Biochemist: The site on this HU family DNA-binding protein from Eubacteriales is a helical surface where glutamates lie among small and hydrophobic side chains. How does a nanobody cover the nonpolar parts while accommodating carboxylates that are costly to take out of water?

The target is MVKNDVLRNVAGKLEGYSQKDVEAVLSAYAEVVIETLTNDKTEKVPLIGIGNFTAKHVDEKSGIVQLGENKGSTWHKDAEDQLAFKISKSVKTLA

The starting nanobody is QVQLQESGGGLVQAGGSLKLSCTASGLTSDIQALGWFRQIARKKREFVASIYVVTGSKNYLDSVKGRFIISRDDAKNTLYLQMNSLKPEDTAVYYCAAMLFYSNVRSPKSWDYWGQGTQVTVSS

Backbone model:
Amino acid sequence: MVKNDVLRNVAGKLEGYSQKDVEAVLSAYAEVVIETLTNDKTEKVPLIGIGNFTAKHVDEKSGIVQLGENKGSTWHKDAEDQLAFKISKSVKTLA
Amino acid sequence: QVQLQESGGGLVQAGGSLKLSCTASGLTSDIQALGWFRQIARKKREFVASIYVVTGSKNYLDSVKGRFIISRDDAKNTLYLQMNSLKPEDTAVYYCAAMLFYSNVRSPKSWDYWGQGTQVTVSS
């Protein structure tokens, strides 16, 4: 399913909304998700009826190169926050 | 493939104005945002401004709000940065960039395509 299929199918469930209207709404929603979680890592942004977008903290990591010509040197990866999604426990199986 | 080319940099006195342009080729419907970053030698690239492609919503570095205006001309595939009331601390190489997937616009890591840069020098 490609982007235009999604826009067509969502517009098809609505009265008075074009695919362009749907694209604008879905794009604005994506902006809200990213900006909210960038500004407050403790927030949740619901995809209503399905689950929540959250920020997931990933700690910094370091280690020793195990293989190759750089074996024995150190490596480092900074801590970061990643976009995550948690499905609501109320969502039933698709079966 | 996406290619970005900046122009319009130069030397200007403090209080002056410049308008930067970025022409884009190969843009697809997959681009979510366009933006400007700047870099002073030996420092990390600093976010300046961004615009979301579909909604037109804009973001600015706090120190440039009210002085800089990001805009685009869809017909010419051109991104602009109008820089007014320039200060010596605005001296930098300015880069335009394009983002494929929504992410933190203020982080350089969020941006997938970059131009070559244009020098802006603001004399005291």

Structural biologist: Every structure and outcome here comes from a computational prediction, with no experimental test. Numbering runs sequentially along each chain, without an antibody scheme. Initially, the binder's CDR2 places Tyr52, Val54 and Thr55 along the target stretch from Glu23 to Glu35. In CDR3, Tyr102 rests on target Ala30, Glu31 and Ile34, and Asn104 on target Thr38.

Biochemist: What does the binder substitution Tyr52Ser do?

Structural biologist: It scores far below the starting design, our incumbent. Tyr52 lies against target Glu31 and hydrogen-bonds to Glu35, whereas the mutant cannot be placed reliably. Serine keeps a hydroxyl but probably lacks the ring's surface and reach.

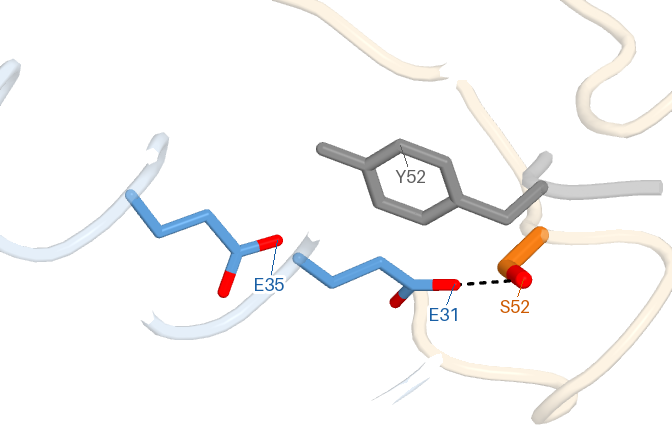
Tyr52Ser is shown by target Glu31 and Glu35, with the old side chain gray, the new one orange and target residues blue. The close-ups each come from a single predicted structure, whose polar contacts are dashed; the discussion ignores those that don't recur across predictions.

Biochemist: And Thr55Asp with Tyr102Leu?

Structural biologist: That pair is predicted to diminish binding sharply, leaving the pose uncertain. Thr55 contacts target Ser27 and Ala28 and hydrogen-bonds to Glu31. Aspartate might repel that glutamate, although the aromatic ring at binder position 102 disappears too.

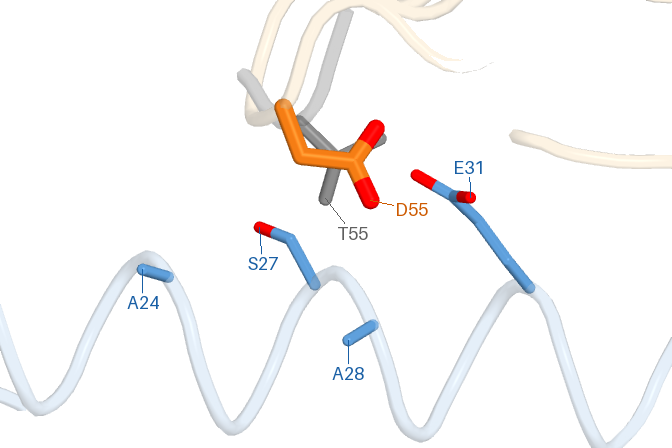
Thr55Asp is overlaid on the earlier pose beside target Ala24, Ser27, Ala28 and Glu31.

Biochemist: What about Tyr52Leu and Tyr102Ile?

Structural biologist: The mutant comes out far behind in the prediction. Both rings flanking target Glu31 are gone, and no dependable arrangement emerges. Hydrophobicity alone seems insufficient to replace them.

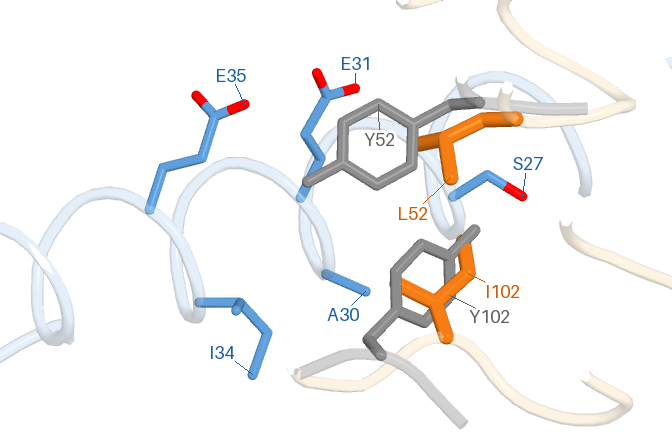
Tyr102Ile and Tyr52Leu appear with target Ser27, Ala30, Glu31, Ile34 and Glu35.

Biochemist: How do Ser57Pro, Asn59His, Tyr102Asn and Asn104Asp fare?

Structural biologist: They score far below the incumbent, with no clear placement. Ser57 and Asn59 only graze target Glu31 and Glu35, respectively. Proline could distort CDR2, asparagine gives up the ring's packing, and aspartate brings negative charge toward an acidic face; any could contribute.

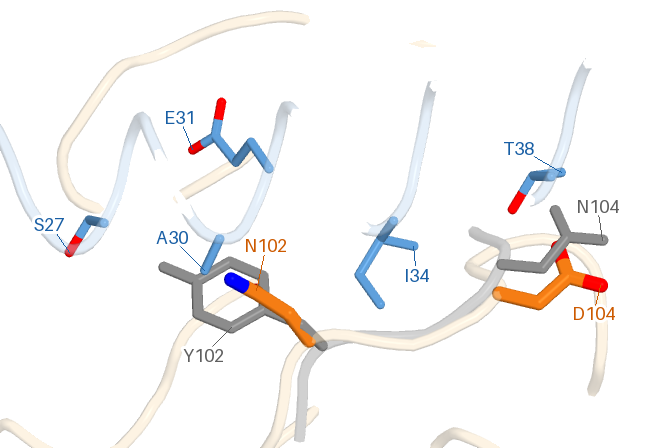
Tyr102Asn and Asn104Asp appear with target Ser27, Ala30, Glu31, Ile34 and Thr38.

Biochemist: And Ser57Arg, Leu100Glu, Tyr102Phe and Ser103Arg?

Structural biologist: This mutant scores above the start and becomes the incumbent. Arg57 forms salt bridges with target Glu31 and Glu35, plausibly because its long, cationic side chain reaches where serine cannot. Phe102 keeps target Ala30 and Glu31 while trading Ile34 for Ser27. Binder position 100 still has no stable contact, and 103 still only brushes target Ile34. The salt bridges are the likeliest explanation, but no substitution is isolated.

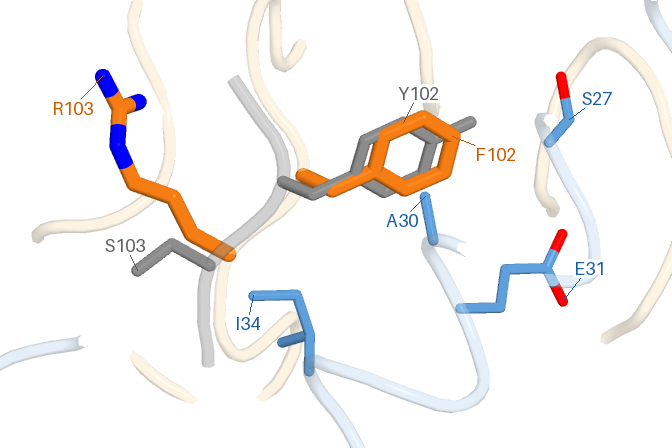
Tyr102Phe and Ser103Arg are shown with target Ser27, Ala30, Glu31 and Ile34.

Biochemist: What happens with Thr55Leu and Phe102Leu?

Structural biologist: They are predicted to diminish binding. Leu55 touches target Ala24, Ser27 and Ala28 but loses threonine's hydrogen bond to Glu31, while Leu102 shifts from target Ser27 to Ile34. Nonpolar contact may not repay the loss of a hydroxyl and a flat ring.

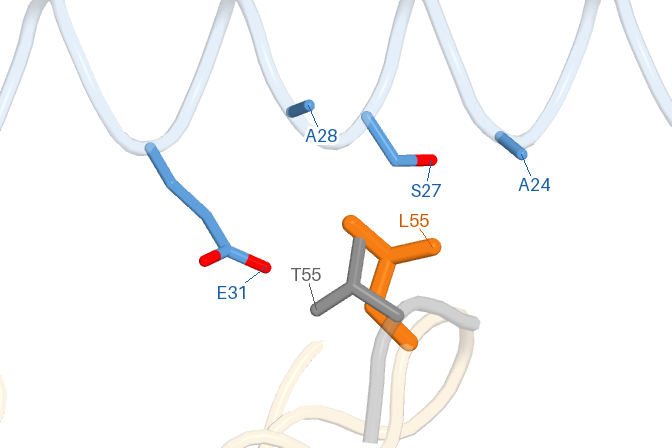
Thr55Leu is drawn with target Ala24, Ser27, Ala28 and Glu31.

Biochemist: And Tyr52His with Val54His?

Structural biologist: These come out far behind in the prediction, with the pose unresolved. Val54 sits against target Glu23, Ala24 and Ser27, where histidine may be too bulky or polar. At binder position 52, imidazole offers less surface than tyrosine.

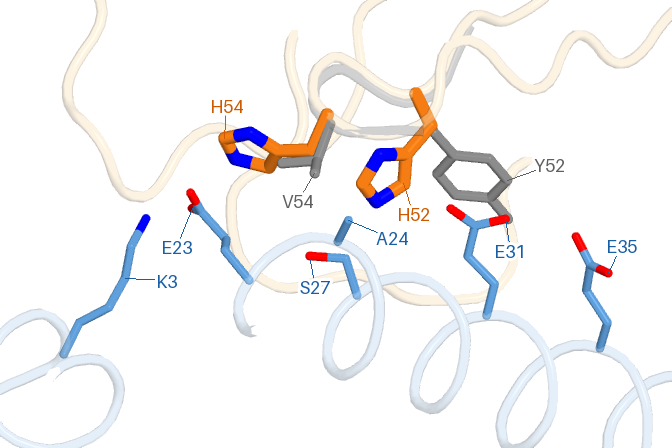
Val54His and Tyr52His are overlaid on the earlier pose near target Lys3, Glu23, Ala24, Ser27, Glu31 and Glu35.

Biochemist: What about Ser29Trp, Tyr52Arg, Asn59Arg and Asn104Met?

Structural biologist: The mutant scores far below the incumbent and has no trustworthy pose. It alters Ser29, whose backbone hydrogen-bonds to target Lys3, along with residues lying on target Glu31 and Thr38. Extra positive charge apparently cannot offset the combined disruption.

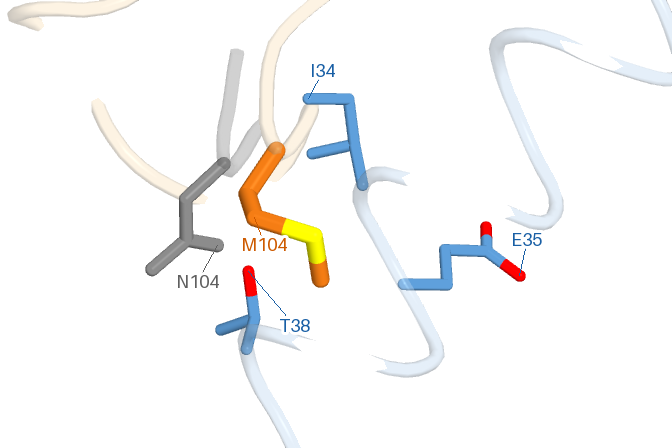
Asn104Met is shown beside target Ile34, Glu35 and Thr38.

Biochemist: How does Gln32Lys fare?

Structural biologist: It is predicted to boost binding and is carried forward. Neither side chain at this CDR1 position contacts the target consistently, but binder Ser29 gains a further hydrogen bond to target Lys3. A loop adjustment or long-range attraction to the glutamates is possible; the contacts do not settle it.

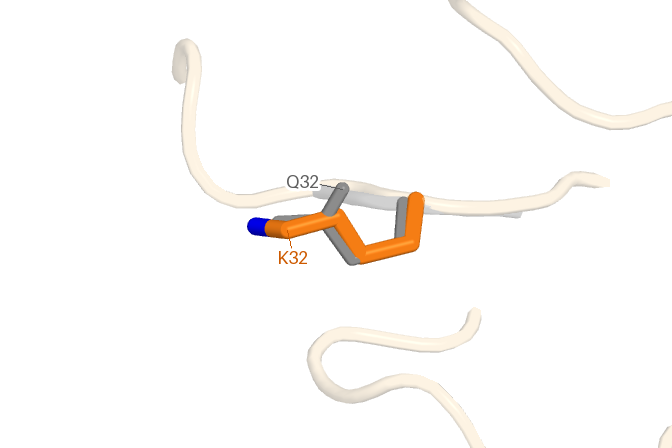
Gln32Lys is shown with no target residue near enough to draw.

Biochemist: And Val54His, Thr55Tyr, Asn59Lys and Arg103Val?

Structural biologist: The prediction puts them far behind, without a reliable complex. Binder positions 59 and 103 are peripheral, so I suspect crowding where compact Val54 and Thr55 meet target Ala24, Ser27 and Ala28. Threonine's hydroxyl, a partner for target Glu31, also goes.

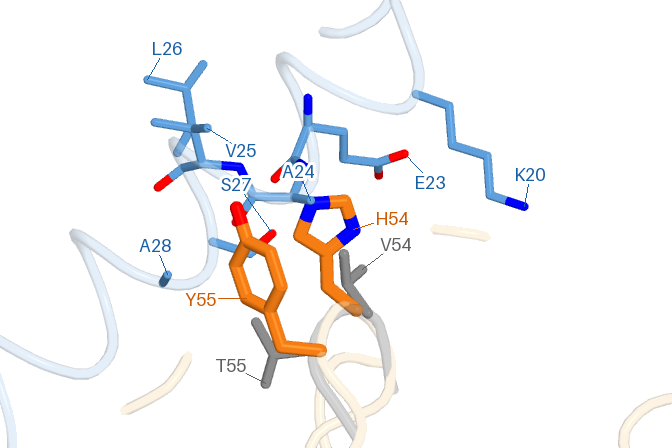
Thr55Tyr and Val54His are overlaid on the earlier pose beside target Lys20 and Glu23 through Ala28.

Biochemist: What do Tyr52Asn, Val54Ile, Asn59Arg and Phe102Leu do?

Structural biologist: They are predicted to diminish binding greatly, and the placement is uncertain. Again both rings around target Glu31 are removed, so this says little about isoleucine or arginine individually.

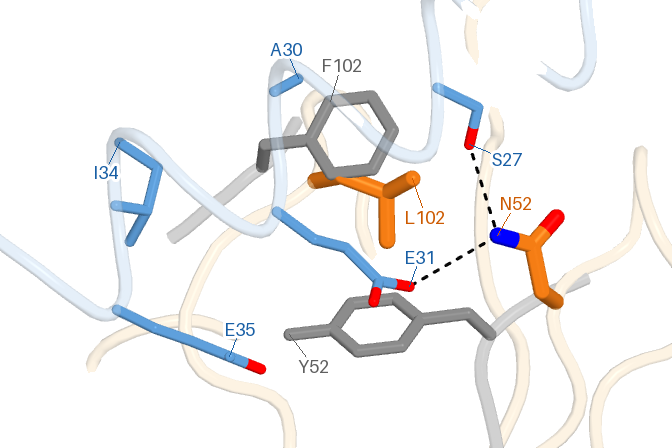
Phe102Leu and Tyr52Asn appear with target Ser27, Ala30, Glu31, Ile34 and Glu35.

Biochemist: And Val54Phe, Asn59Ile, Arg103Leu and Asn104Gly?

Structural biologist: That mutant scores far below the incumbent, with no convincing pose. Phenylalanine may overfill valine's place against the helix, glycine removes the side chain by target Thr38, and leucine removes a positive charge. Their effects cannot be separated.

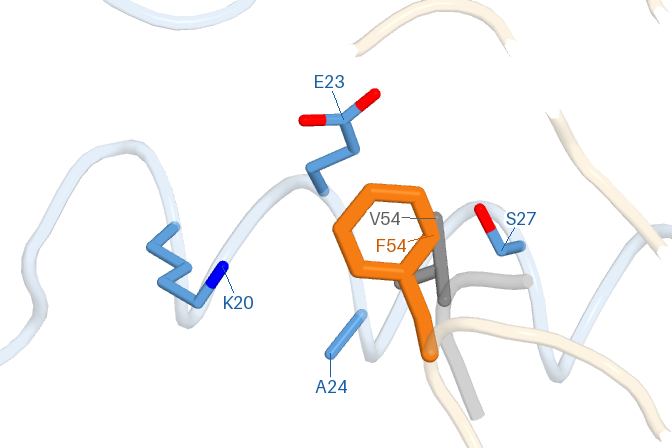
Val54Phe is drawn with target Lys20, Glu23, Ala24 and Ser27.

Biochemist: What about Tyr52Phe with Asn59Gln?

Structural biologist: It scores about level with the incumbent, which stays. Phe52 still lies on target Glu31 but cannot hydrogen-bond to Glu35, and Gln59 loses asparagine's faint contact there. The extra bond from binder Ser29 to target Lys3 also disappears. This suggests that Tyr52's ring matters more than its hydroxyl.

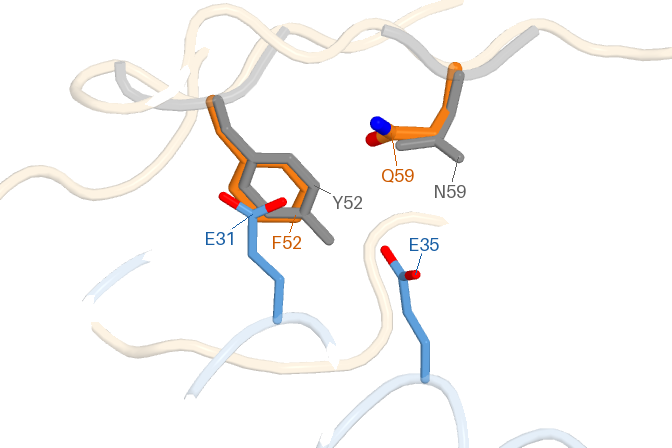
Tyr52Phe and Asn59Gln are shown with target Glu31 and Glu35.

Biochemist: And Ser29Leu with Ser110Arg?

Structural biologist: The pair comes out ahead in the prediction, giving a new incumbent. Neither new side chain holds a steady target contact. Ser29's hydrogen bonds to target Lys3 vanish, and binder Asp30 now nestles against that lysine in a salt bridge, though binder Lys32 brings a like charge close. The ion pair or Arg110's added charge might account for the gain.

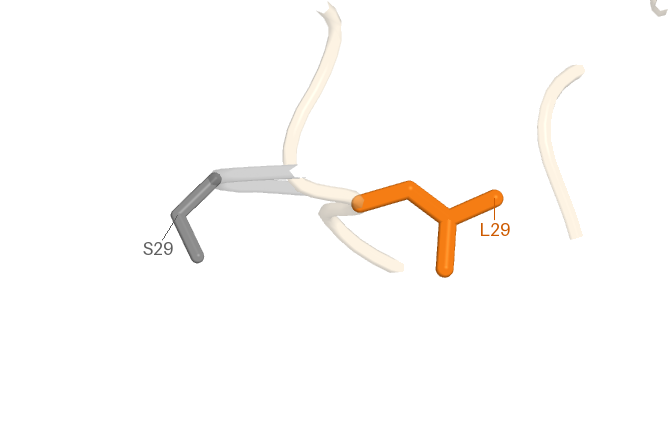
Ser29Leu is shown with the old binder overlaid on the new pose and no target residue near enough to draw.

Biochemist: How do Tyr52Trp and Asn104Phe fare?

Structural biologist: They score below the incumbent. Trp52 preserves the contact with target Glu31 and the hydrogen bond to Glu35, and Phe104 still meets target Thr38. However, binder Arg57 loses its salt bridge to Glu31, and binder Asp30 approaches the like-charged target Glu23. The larger rings may shift the binder unfavorably, even though its Lys32 no longer sits near target Lys3.

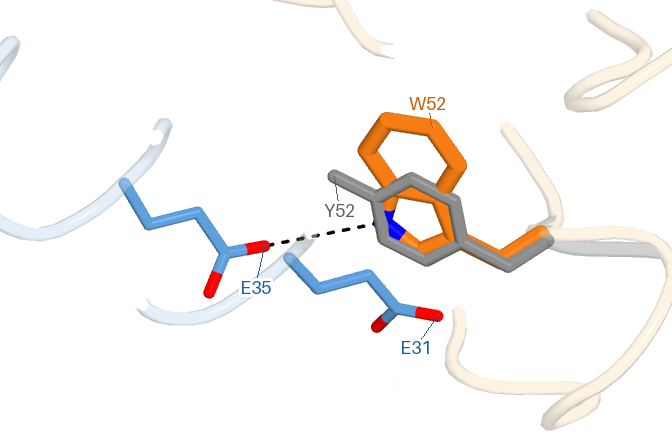
Tyr52Trp is drawn beside target Glu31 and Glu35.

Biochemist: And Ile31Thr, Leu34Met, Phe102Tyr and Arg103Ser?

Structural biologist: This mutant comes out behind in the prediction. Binder positions 31 and 34 make no lasting target contact either way, and 103 still skims target Ile34. Tyr102 keeps target Ala30 and Glu31 but loses Ser27. Binder Asp30 and Val54 lose their packing against target Lys3 and Ala24, respectively, although Lys32's like-charge approach also goes. A looser fit and reduced positive charge are plausible causes.

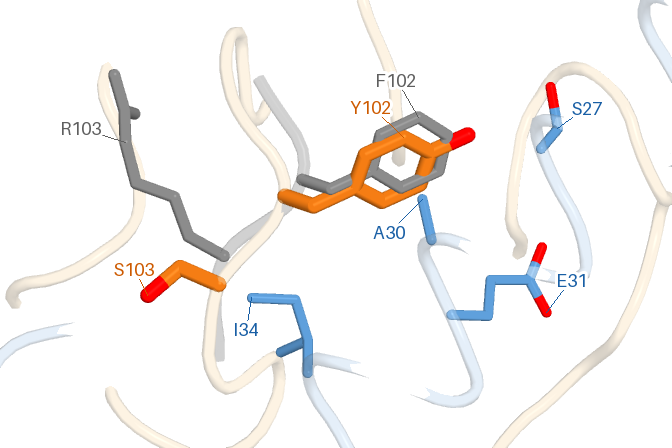
Phe102Tyr and Arg103Ser appear with target Ser27, Ala30, Glu31 and Ile34.

Biochemist: Which design leads overall?

Structural biologist: The one carrying Ser29Leu, Gln32Lys, Ser57Arg, Leu100Glu, Tyr102Phe, Ser103Arg and Ser110Arg. It scores far above the start, and its interface is predicted with moderate confidence.

Its sequence is QVQLQESGGGLVQAGGSLKLSCTASGLTLDIKALGWFRQIARKKREFVASIYVVTGRKNYLDSVKGRFIISRDDAKNTLYLQMNSLKPEDTAVYYCAAMEFFRNVRSPKRWDYWGQGTQVTVSS

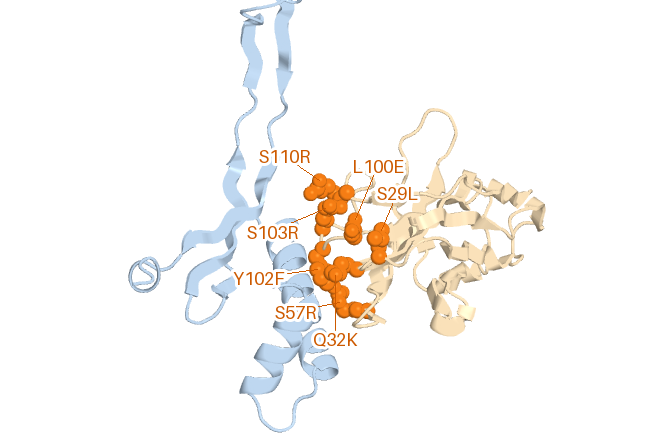
The final complex shows the target pale blue, the binder pale orange and side chains differing from the start as orange spheres.

Biochemist: So what does this target want from a binder?

Structural biologist: The predictions favor aromatic rings flanking target Glu31: tyrosine or phenylalanine at binder position 52, and phenylalanine at 102. They favor compact Val54 and Thr55 against the helix, with threonine bonding to Glu31, and Arg57 bridging target Glu31 and Glu35. At the edges, binder Asp30 pairs with target Lys3, and Asn104 covers target Thr38.

Added positive charge accompanies each gain but does not rescue mutants that disturb the central contacts. The predictions disfavor removing either ring, putting large side chains at 54 or 55, and bringing aspartate to 55 or 104. Most of those substitutions occur in combination, so the clearest single warning is against stripping the ring from position 52.